User: Which surface of ribosomal protein uL23 does this nanobody cover?

Target: MSHYDILQAPVISEKAYSAMERGVYSFWVSPKATKTEIKDAIQQAFGVRVIGISTMNVPGKRKRVGRFIGQRNDRKKAIVRLAEGQSIEALAGQA

Starting nanobody: QLQLVESGGGLVQPGGSLRLSCEASGFSIIGYAVYWYRQAPGKQRELVAFILNPTLFNYADSVKGRFTISRDNAKNTVYLQMNSLRPEDTAIYYCVTKTVRNGEPVSYWGKGTPVTVSS

This is the structural model for those sequences.
């Protein structure tokens, strides 16, 4: 259940869009997700083979909200390379 | 086994609306992108829309603003609300999922539901 939404959104940027032509896709993912979980989620979700994956944590801005400092804005970005000749057609045309 | 069953197609006048349903059985749609494709006679099959979750979906340009894809996890069902229908939307509509089994890409297709838009 806690792994339901490992894939949260595509990364929207000109660099990310351009990389899709080379079989490279970027996603915002759950900060708790491991590379293996992300790879499996992408392969299950879209029916593609992932041959490379990189992740980076993107800290959210710290803001005091009432008496708590939340970290709900922390994000993890996954950059994946698909096997040659594969694409996620549904994500094309995002630019 | 994995099955996708489309329903809700029919005959409708231009400007009308239809709601297509795709009910999955043998698996949960959670974690799978579900696609709508359509194929008109004599034309190539084309992607209409897909949805993975409420923040990850897209539409073909030809249907943006007229069609809405959604899902109901409790009913294991994906919907395509088609508004402002035009004669060029006439096609057989297919529900599809694409995944990996035993390390290999595989596609599962429903049998299709016909939609006819004509006066």
């Amino acid at each position: 259940m806690s792994h339901y939404d490992i894939l949260q959104a595509p990364v929207i940027s000109e660099k990310a869009y351009s990389a899709m032509e080379r079989g490279v896709y970027s996603f915002w993912v759950s900060p708790k997700a491991t590379k293996t979980e992300i790879k499996d989620a992408i392969q299950q979700a879209f029916g593609v083979r992932v041959i490379g994956i990189s992740t980076m944590n993107v800290p959210g801005k710290r803001k005091r909200v009432g008496r708590f400092i939340g970290q709900r804005n922390d994000r993890k970005k996954a950059i994946v390379r698909l096997a040659e000749g594969q694409s996620i057609e549904a994500l094309a045309g995002q630019a | 086994q994995l099955q996708l069953v489309e329903s809700g197609g029919g005959l409708v006048q231009p400007g009308g609306s239809l709601r297509l349903s795709c009910e999955a059985s043998g698996f949960s749609i959670i974690g799978y992108a579900v696609y709508w494709y359509r194929q008109a006679p004599g034309k190539q099959r084309e992607l209409v829309a897909f949805i993975l979750n409420p923040t990850l979906f897209n539409y073909a340009d030809s249907v943006k603003g007229r069609f809405t894809i959604s899902r109901d996890n409790a009913k294991n069902t994906v919907y395509l609300q088609m508004n402002s229908l035009r004669p060029e939307d006439t096609a057989i509509y297919y529900c599809v999922t694409k995944t990996v089994r035993n390390g290999e890409p595989v596609s599962y297709w429903g049998k299709g539901t016909p939609v006819t838009v004509s006066s």

Advisor: It covers the target's Y4 and L7 to P10, nearby F27, a helix end and loop from Q43 to R49, and the region from E89 to Q94. Numbering is sequential along each chain, without an antibody scheme. All structures and binding effects here are computed predictions, not measurements.

User: Does G to R at nanobody position 31 reduce binding?

Advisor: Yes, it reduces predicted binding. In CDR1, the G31 backbone hydrogen-bonds to target Q44. Arginine loses that bond and only grazes target A45, while neighbouring Y32 loses its packing against Q44.

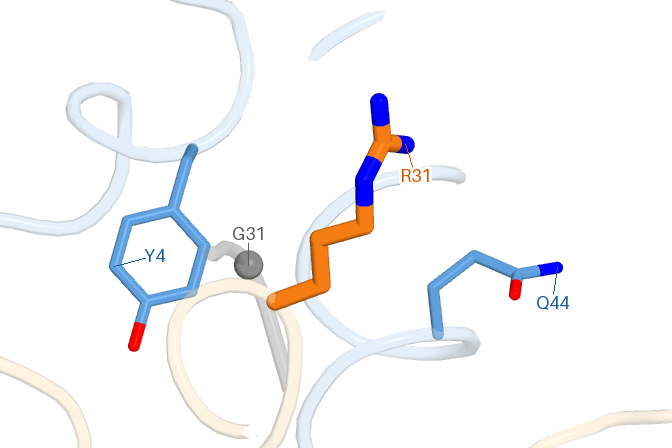
G to R at position 31 near target Y4 and Q44, with the old side chain gray, the new one orange and target residues blue. Here and below, any dashes link polar atoms that lie close in one sampled model; a bond that most other predictions lack is treated as absent in the text.

User: Would ordering N to F at position 58 give me a better binder?

Advisor: No, an equivalent binder is predicted. This CDR2 residue still rests against target Q94 and now reaches A90, but the added contact brings no clear benefit.

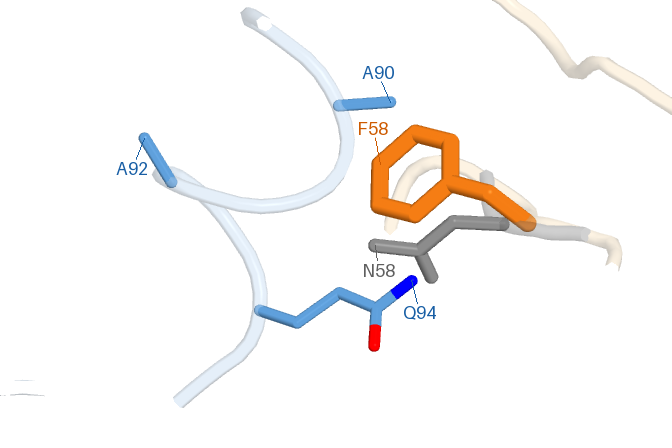
N to F at position 58, with target A90 and Q94.

User: Categorise L to M at position 56: affinity-enhancing, affinity-reducing or affinity-neutral.

Advisor: Affinity-enhancing, as modelled, and this variant becomes the current lead. Both side chains nestle from CDR2 against target L7, Q8, A9, P10 and F27. Flexible, unbranched methionine may fit this largely hydrophobic patch more comfortably.

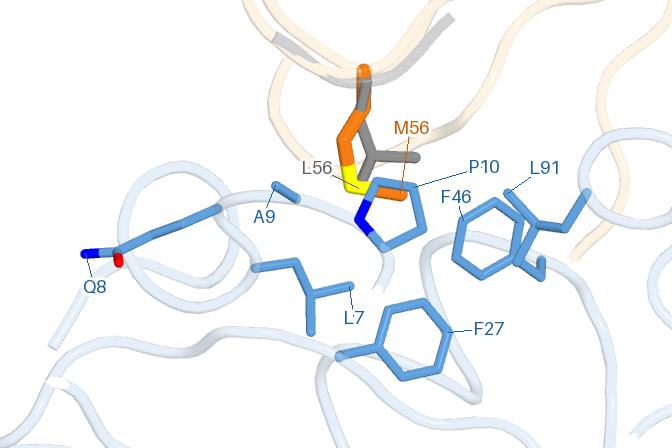
L to M at position 56, with target L7 to P10 and F27.

User: Does Y to W at position 32, with N to G at 58, reduce binding?

Advisor: Yes, predicted binding falls. Both positions loosen their contacts, with target Q44 and Q94 respectively. Binder Y59 gains a hydrogen bond to Q94, but binder K98 loses its backbone bond to target G47. Neither mutation can be blamed alone.

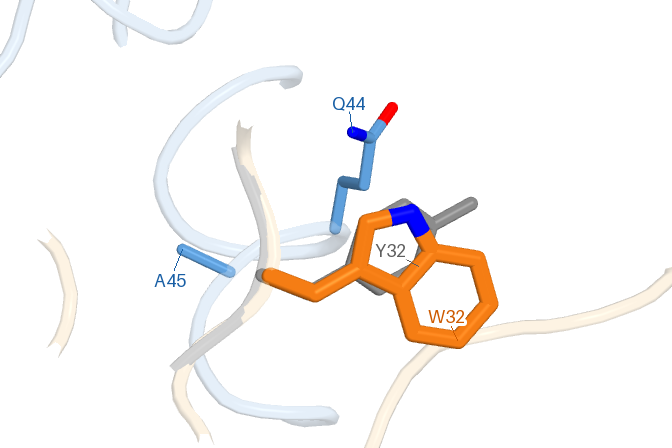
Y to W at position 32, with target Q44 and A45.

User: Would G to D at position 31 give me a better binder?

Advisor: No, a worse one is expected. Aspartate loses the backbone bond to target Q44 and merely brushes the target's N-terminus. The salt bridge from binder E104 to target R49 also goes, as does binder K98's bond to target G47.

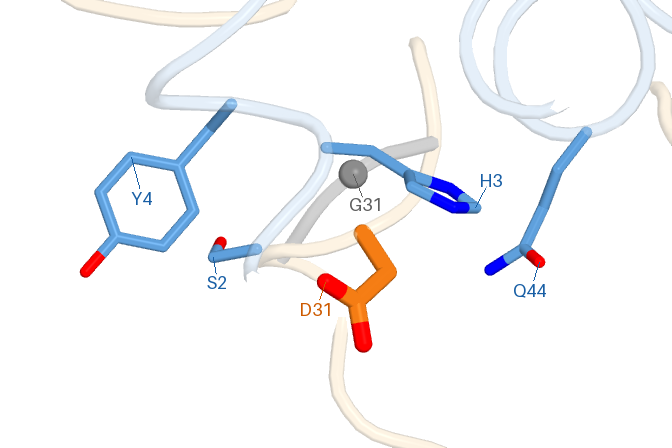
G to D at position 31, with target S2, H3, Y4 and Q44.

User: How would you categorise F to Y at position 50?

Advisor: Affinity-enhancing in the prediction, so it joins M56 in the current lead. The CDR2 ring stays against target A90 but loses L91. Its new hydroxyl makes no evident bond to the target, leaving the gain unexplained.

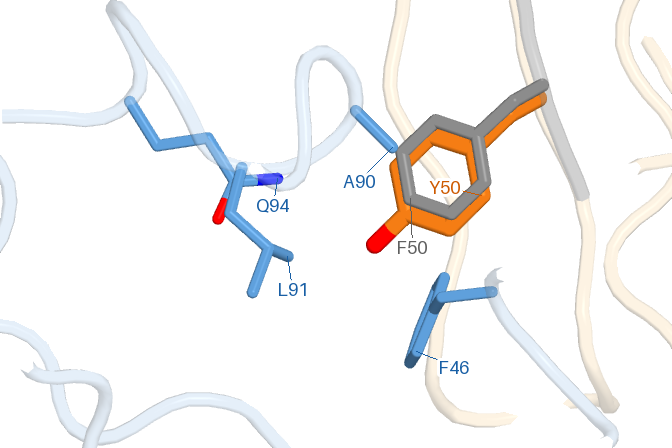
F to Y at position 50, with target A90 and L91.

User: On this lead, does G to D at position 31 reduce binding?

Advisor: Yes, predicted binding drops sharply. Aspartate hydrogen-bonds to target S2 and the backbone of H3 and Y4, but gives up Q44. Bonds to the N-terminus may be a poor substitute for sitting close to that helix end.

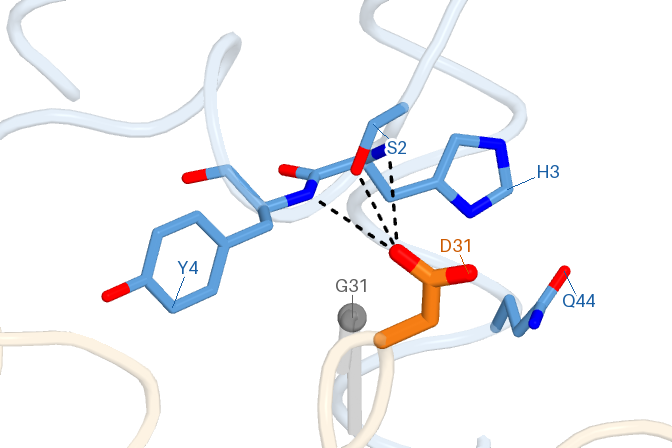
G to D at position 31, with target S2, H3, Y4 and Q44.

User: Would ordering N to L at position 58 improve my binder?

Advisor: No, it is predicted to be worse. Asparagine only skims target Q94 in this lead, whereas leucine presses against it. The closer contact doesn't explain the decline.

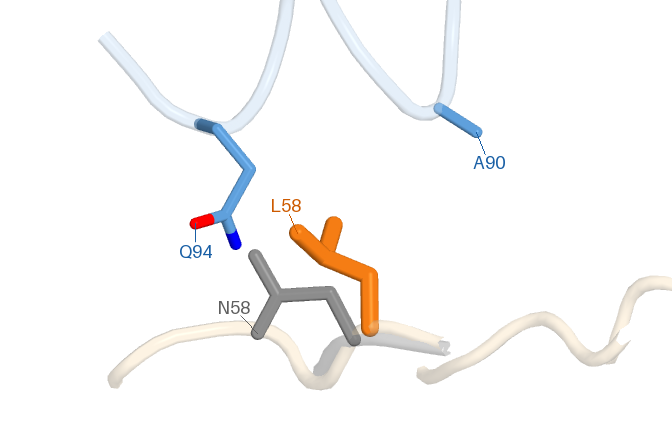
N to L at position 58, with target A90 and Q94.

User: Categorise Y to K at position 32 together with Y to V at 35.

Advisor: Affinity-enhancing, by prediction, and both CDR1 mutations enter the current lead. Lysine keeps the contact with target Q44. The smaller valine nearly leaves target A90, while binder Y50 regains target L91 and binder G31 loses its Q44 bond. Repacking may help, but neither mutation earns separate credit.

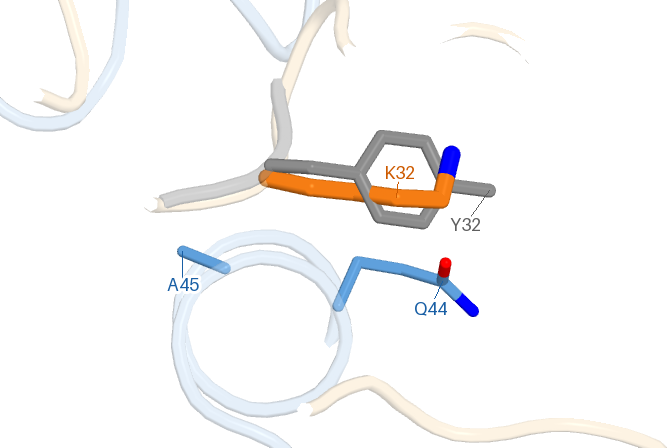
Y to K at position 32, with target Q44 and A45.

User: Does K to Y at position 32, with T to S at 55, reduce binding?

Advisor: Yes, modelled binding weakens. Tyrosine still touches target Q44, and serine preserves the bond to target Q8's backbone. The cost may lie in CDR3, where T99 loses its bond to target Q44 and V100 leaves target Q43.

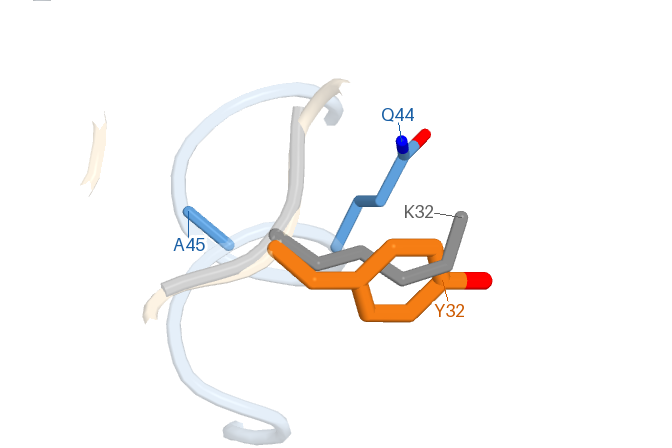
K to Y at position 32, with target Q44 and A45.

User: Would M to Q at position 56, with E to W at 104, give me a better binder?

Advisor: No, a far worse one is predicted. The variant cannot be placed reliably, so its contacts are unknown. Binder E104 has no stable contact to lose, whereas M56 covers the hydrophobic patch, now including target F46. Polar glutamine is therefore a plausible but unproven cause.

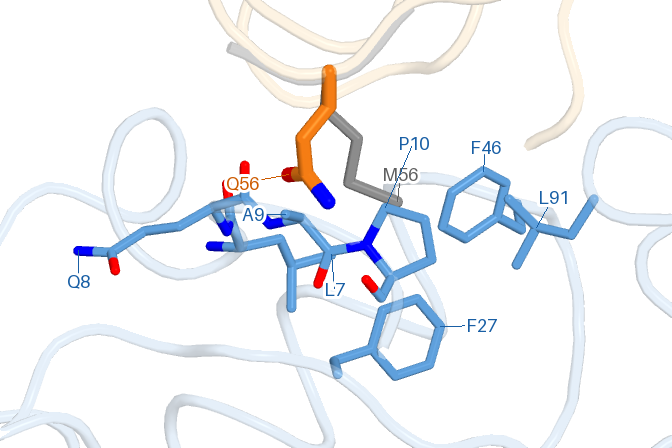
M to Q at position 56, laid onto the earlier design's pose, with target L7 to P10, F27 and F46.

User: Categorise Y to F at position 50 plus M to L at 56.

Advisor: Affinity-reducing, as computed. Phenylalanine keeps target A90 and L91, but leucine lacks methionine's reach to target F46. This agrees with the earlier individual gains from Y50 and M56.

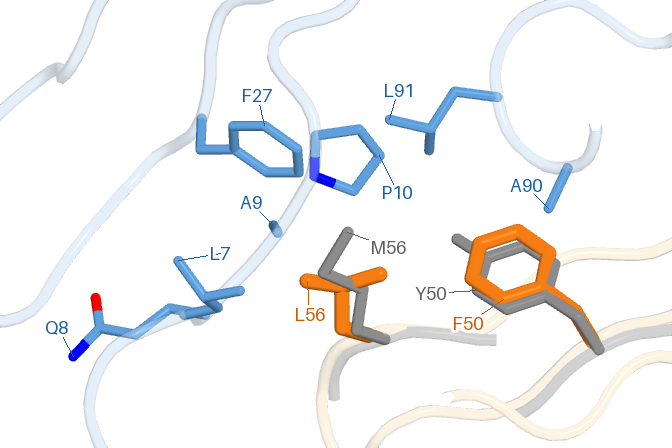
M to L at position 56 and Y to F at 50, with target L7 to P10, F27, A90 and L91.

User: Does K to R at position 98, with N to D at 102, reduce binding?

Advisor: No, predicted binding holds. In CDR3, position 98 bonds to target G47 backbone to backbone, which arginine does too. Position 102 makes no lasting contact either way.

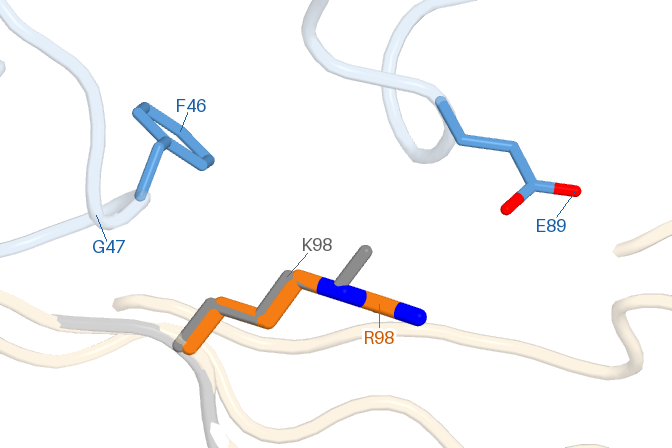
K to R at position 98, with target F46, G47 and E89.

User: Would ordering I to Q at position 30 give me a better binder?

Advisor: No, an equivalent one is expected. Both residues lie against target Y4, suggesting that this CDR1 contact tolerates a polar side chain.

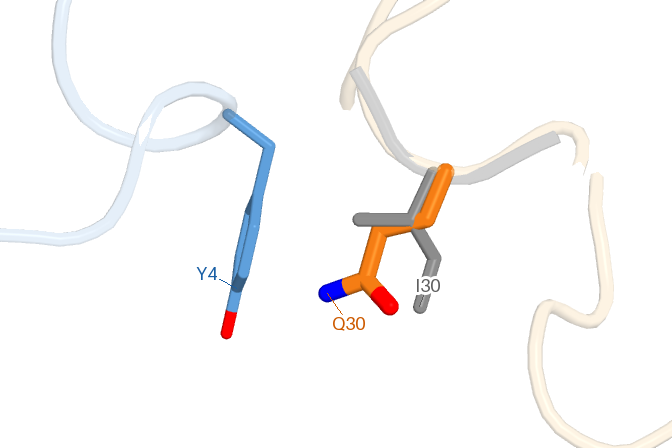
I to Q at position 30, with target Y4.

User: Categorise K to R at position 32.

Advisor: Affinity-neutral in the prediction. Both long, positively charged side chains rest against target Q44, so the current lead keeps lysine.

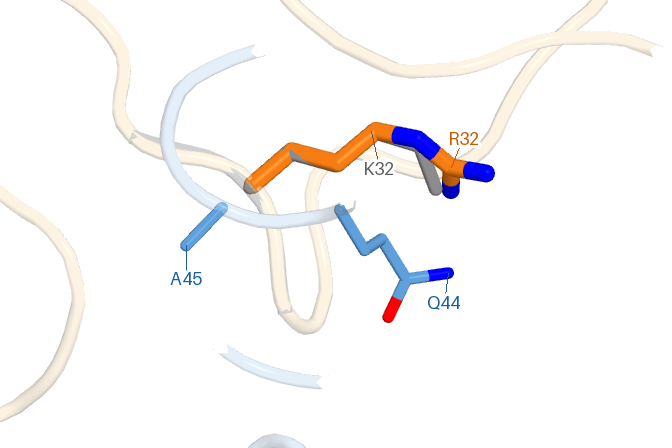
K to R at position 32, with target Q44 and A45.

User: Does M to R at position 56, with G to Q at 103, reduce binding?

Advisor: Yes, the predicted loss is large. Arginine bonds to target Q8's backbone but abandons L7, P10, F27 and F46, and binder N53 and T55 lose their bonds to the target backbone. Binder Q103 gains a backbone bond to target R49. A charge probably suits the hydrophobic patch poorly, though the pairing prevents firm attribution.

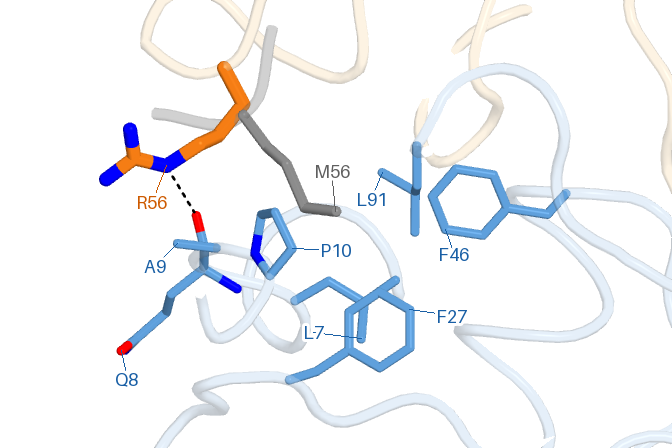
M to R at position 56, with target L7 to P10, F27 and F46.

User: Would T to L at position 99 give me a better binder?

Advisor: No, it is modelled as equivalent. Leucine has no hydroxyl and loses the bond to target Q44's backbone, while binder Y37 leaves target E89. New contacts from binder K98 to target F46, G47 and S87 may compensate.

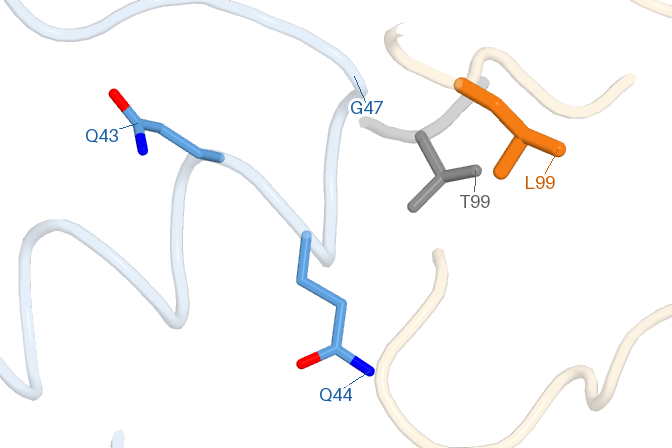
T to L at position 99, with target Q43, Q44 and G47.

User: Categorise V to L at position 35.

Advisor: Affinity-neutral, as predicted. The longer leucine reaches target A90, and target E89 gains a salt bridge with binder K98 while losing packing from binder Y37. These shifts may cancel.

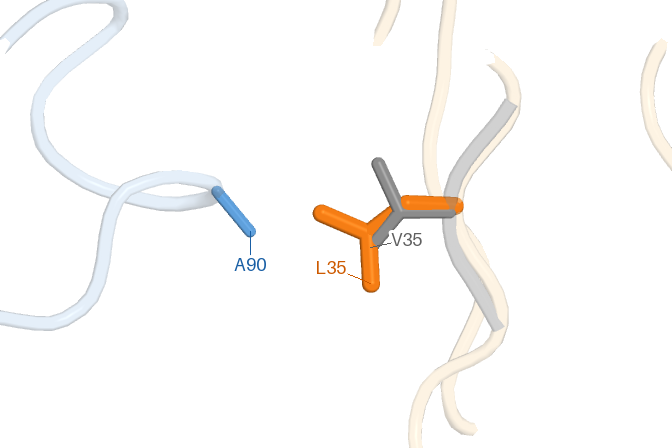
V to L at position 35, with target A90.

User: Does G to I at position 31, with K to F at 98, reduce binding?

Advisor: Yes, computed binding declines. Binder G31 and K98 bond backbone to backbone with target A45 and G47 respectively, and both bonds disappear. New contacts, including isoleucine against target Q44, apparently cannot replace them, though each mutation's share is unknown.

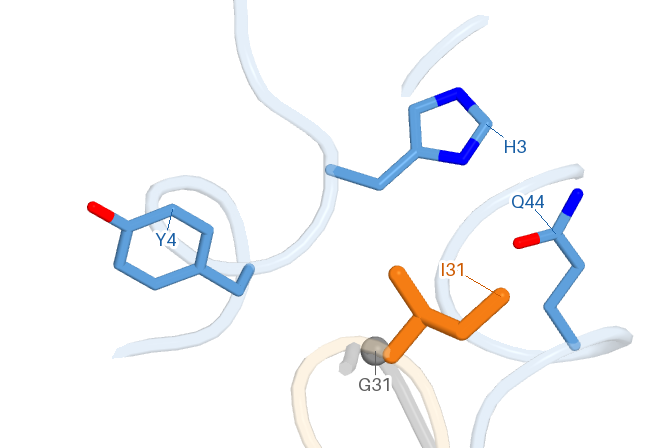
G to I at position 31, with target H3, Y4 and Q44.

User: Which design is best overall?

Advisor: The current lead, predicted to bind far better than the start, with a confidently modelled interface. It carries Y to K at position 32, Y to V at 35, F to Y at 50 and L to M at 56.

Final nanobody: QLQLVESGGGLVQPGGSLRLSCEASGFSIIGKAVVWYRQAPGKQRELVAYILNPTMFNYADSVKGRFTISRDNAKNTVYLQMNSLRPEDTAIYYCVTKTVRNGEPVSYWGKGTPVTVSS

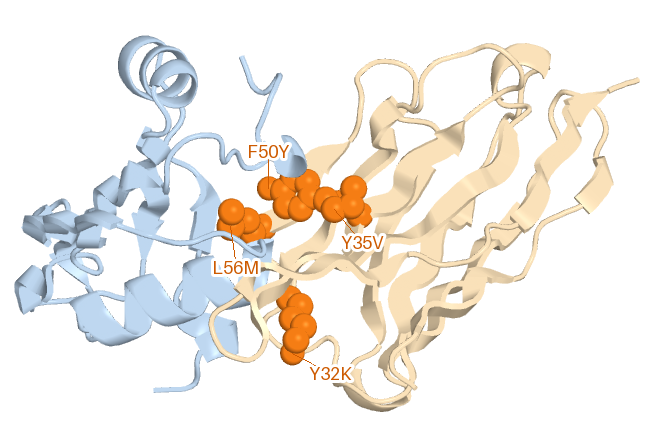
The whole final complex, with the target pale blue, the binder pale orange and side chains that differ from the start as orange spheres.

User: What does this target want from a binder?

Advisor: The predictions favor flexible, hydrophobic methionine at binder position 56, against target L7 to P10, F27 and F46, and tyrosine at 50, against target A90 and L91. They favor glycine at 31, along with backbone bonds from binder G31 and A33 to target A45 and from binder K98 to target G47. The binder's polar N53, T55, N73 and Y37 supply further hydrogen bonds.

Binder K32 and V35 are favored as a pair, with arginine tolerated at 32 and leucine at 35. The predictions argue against replacing G31 and, on the evidence of paired mutations, against polar or charged residues at 56. Extra hydrophobic contact at 58 brings no predicted gain.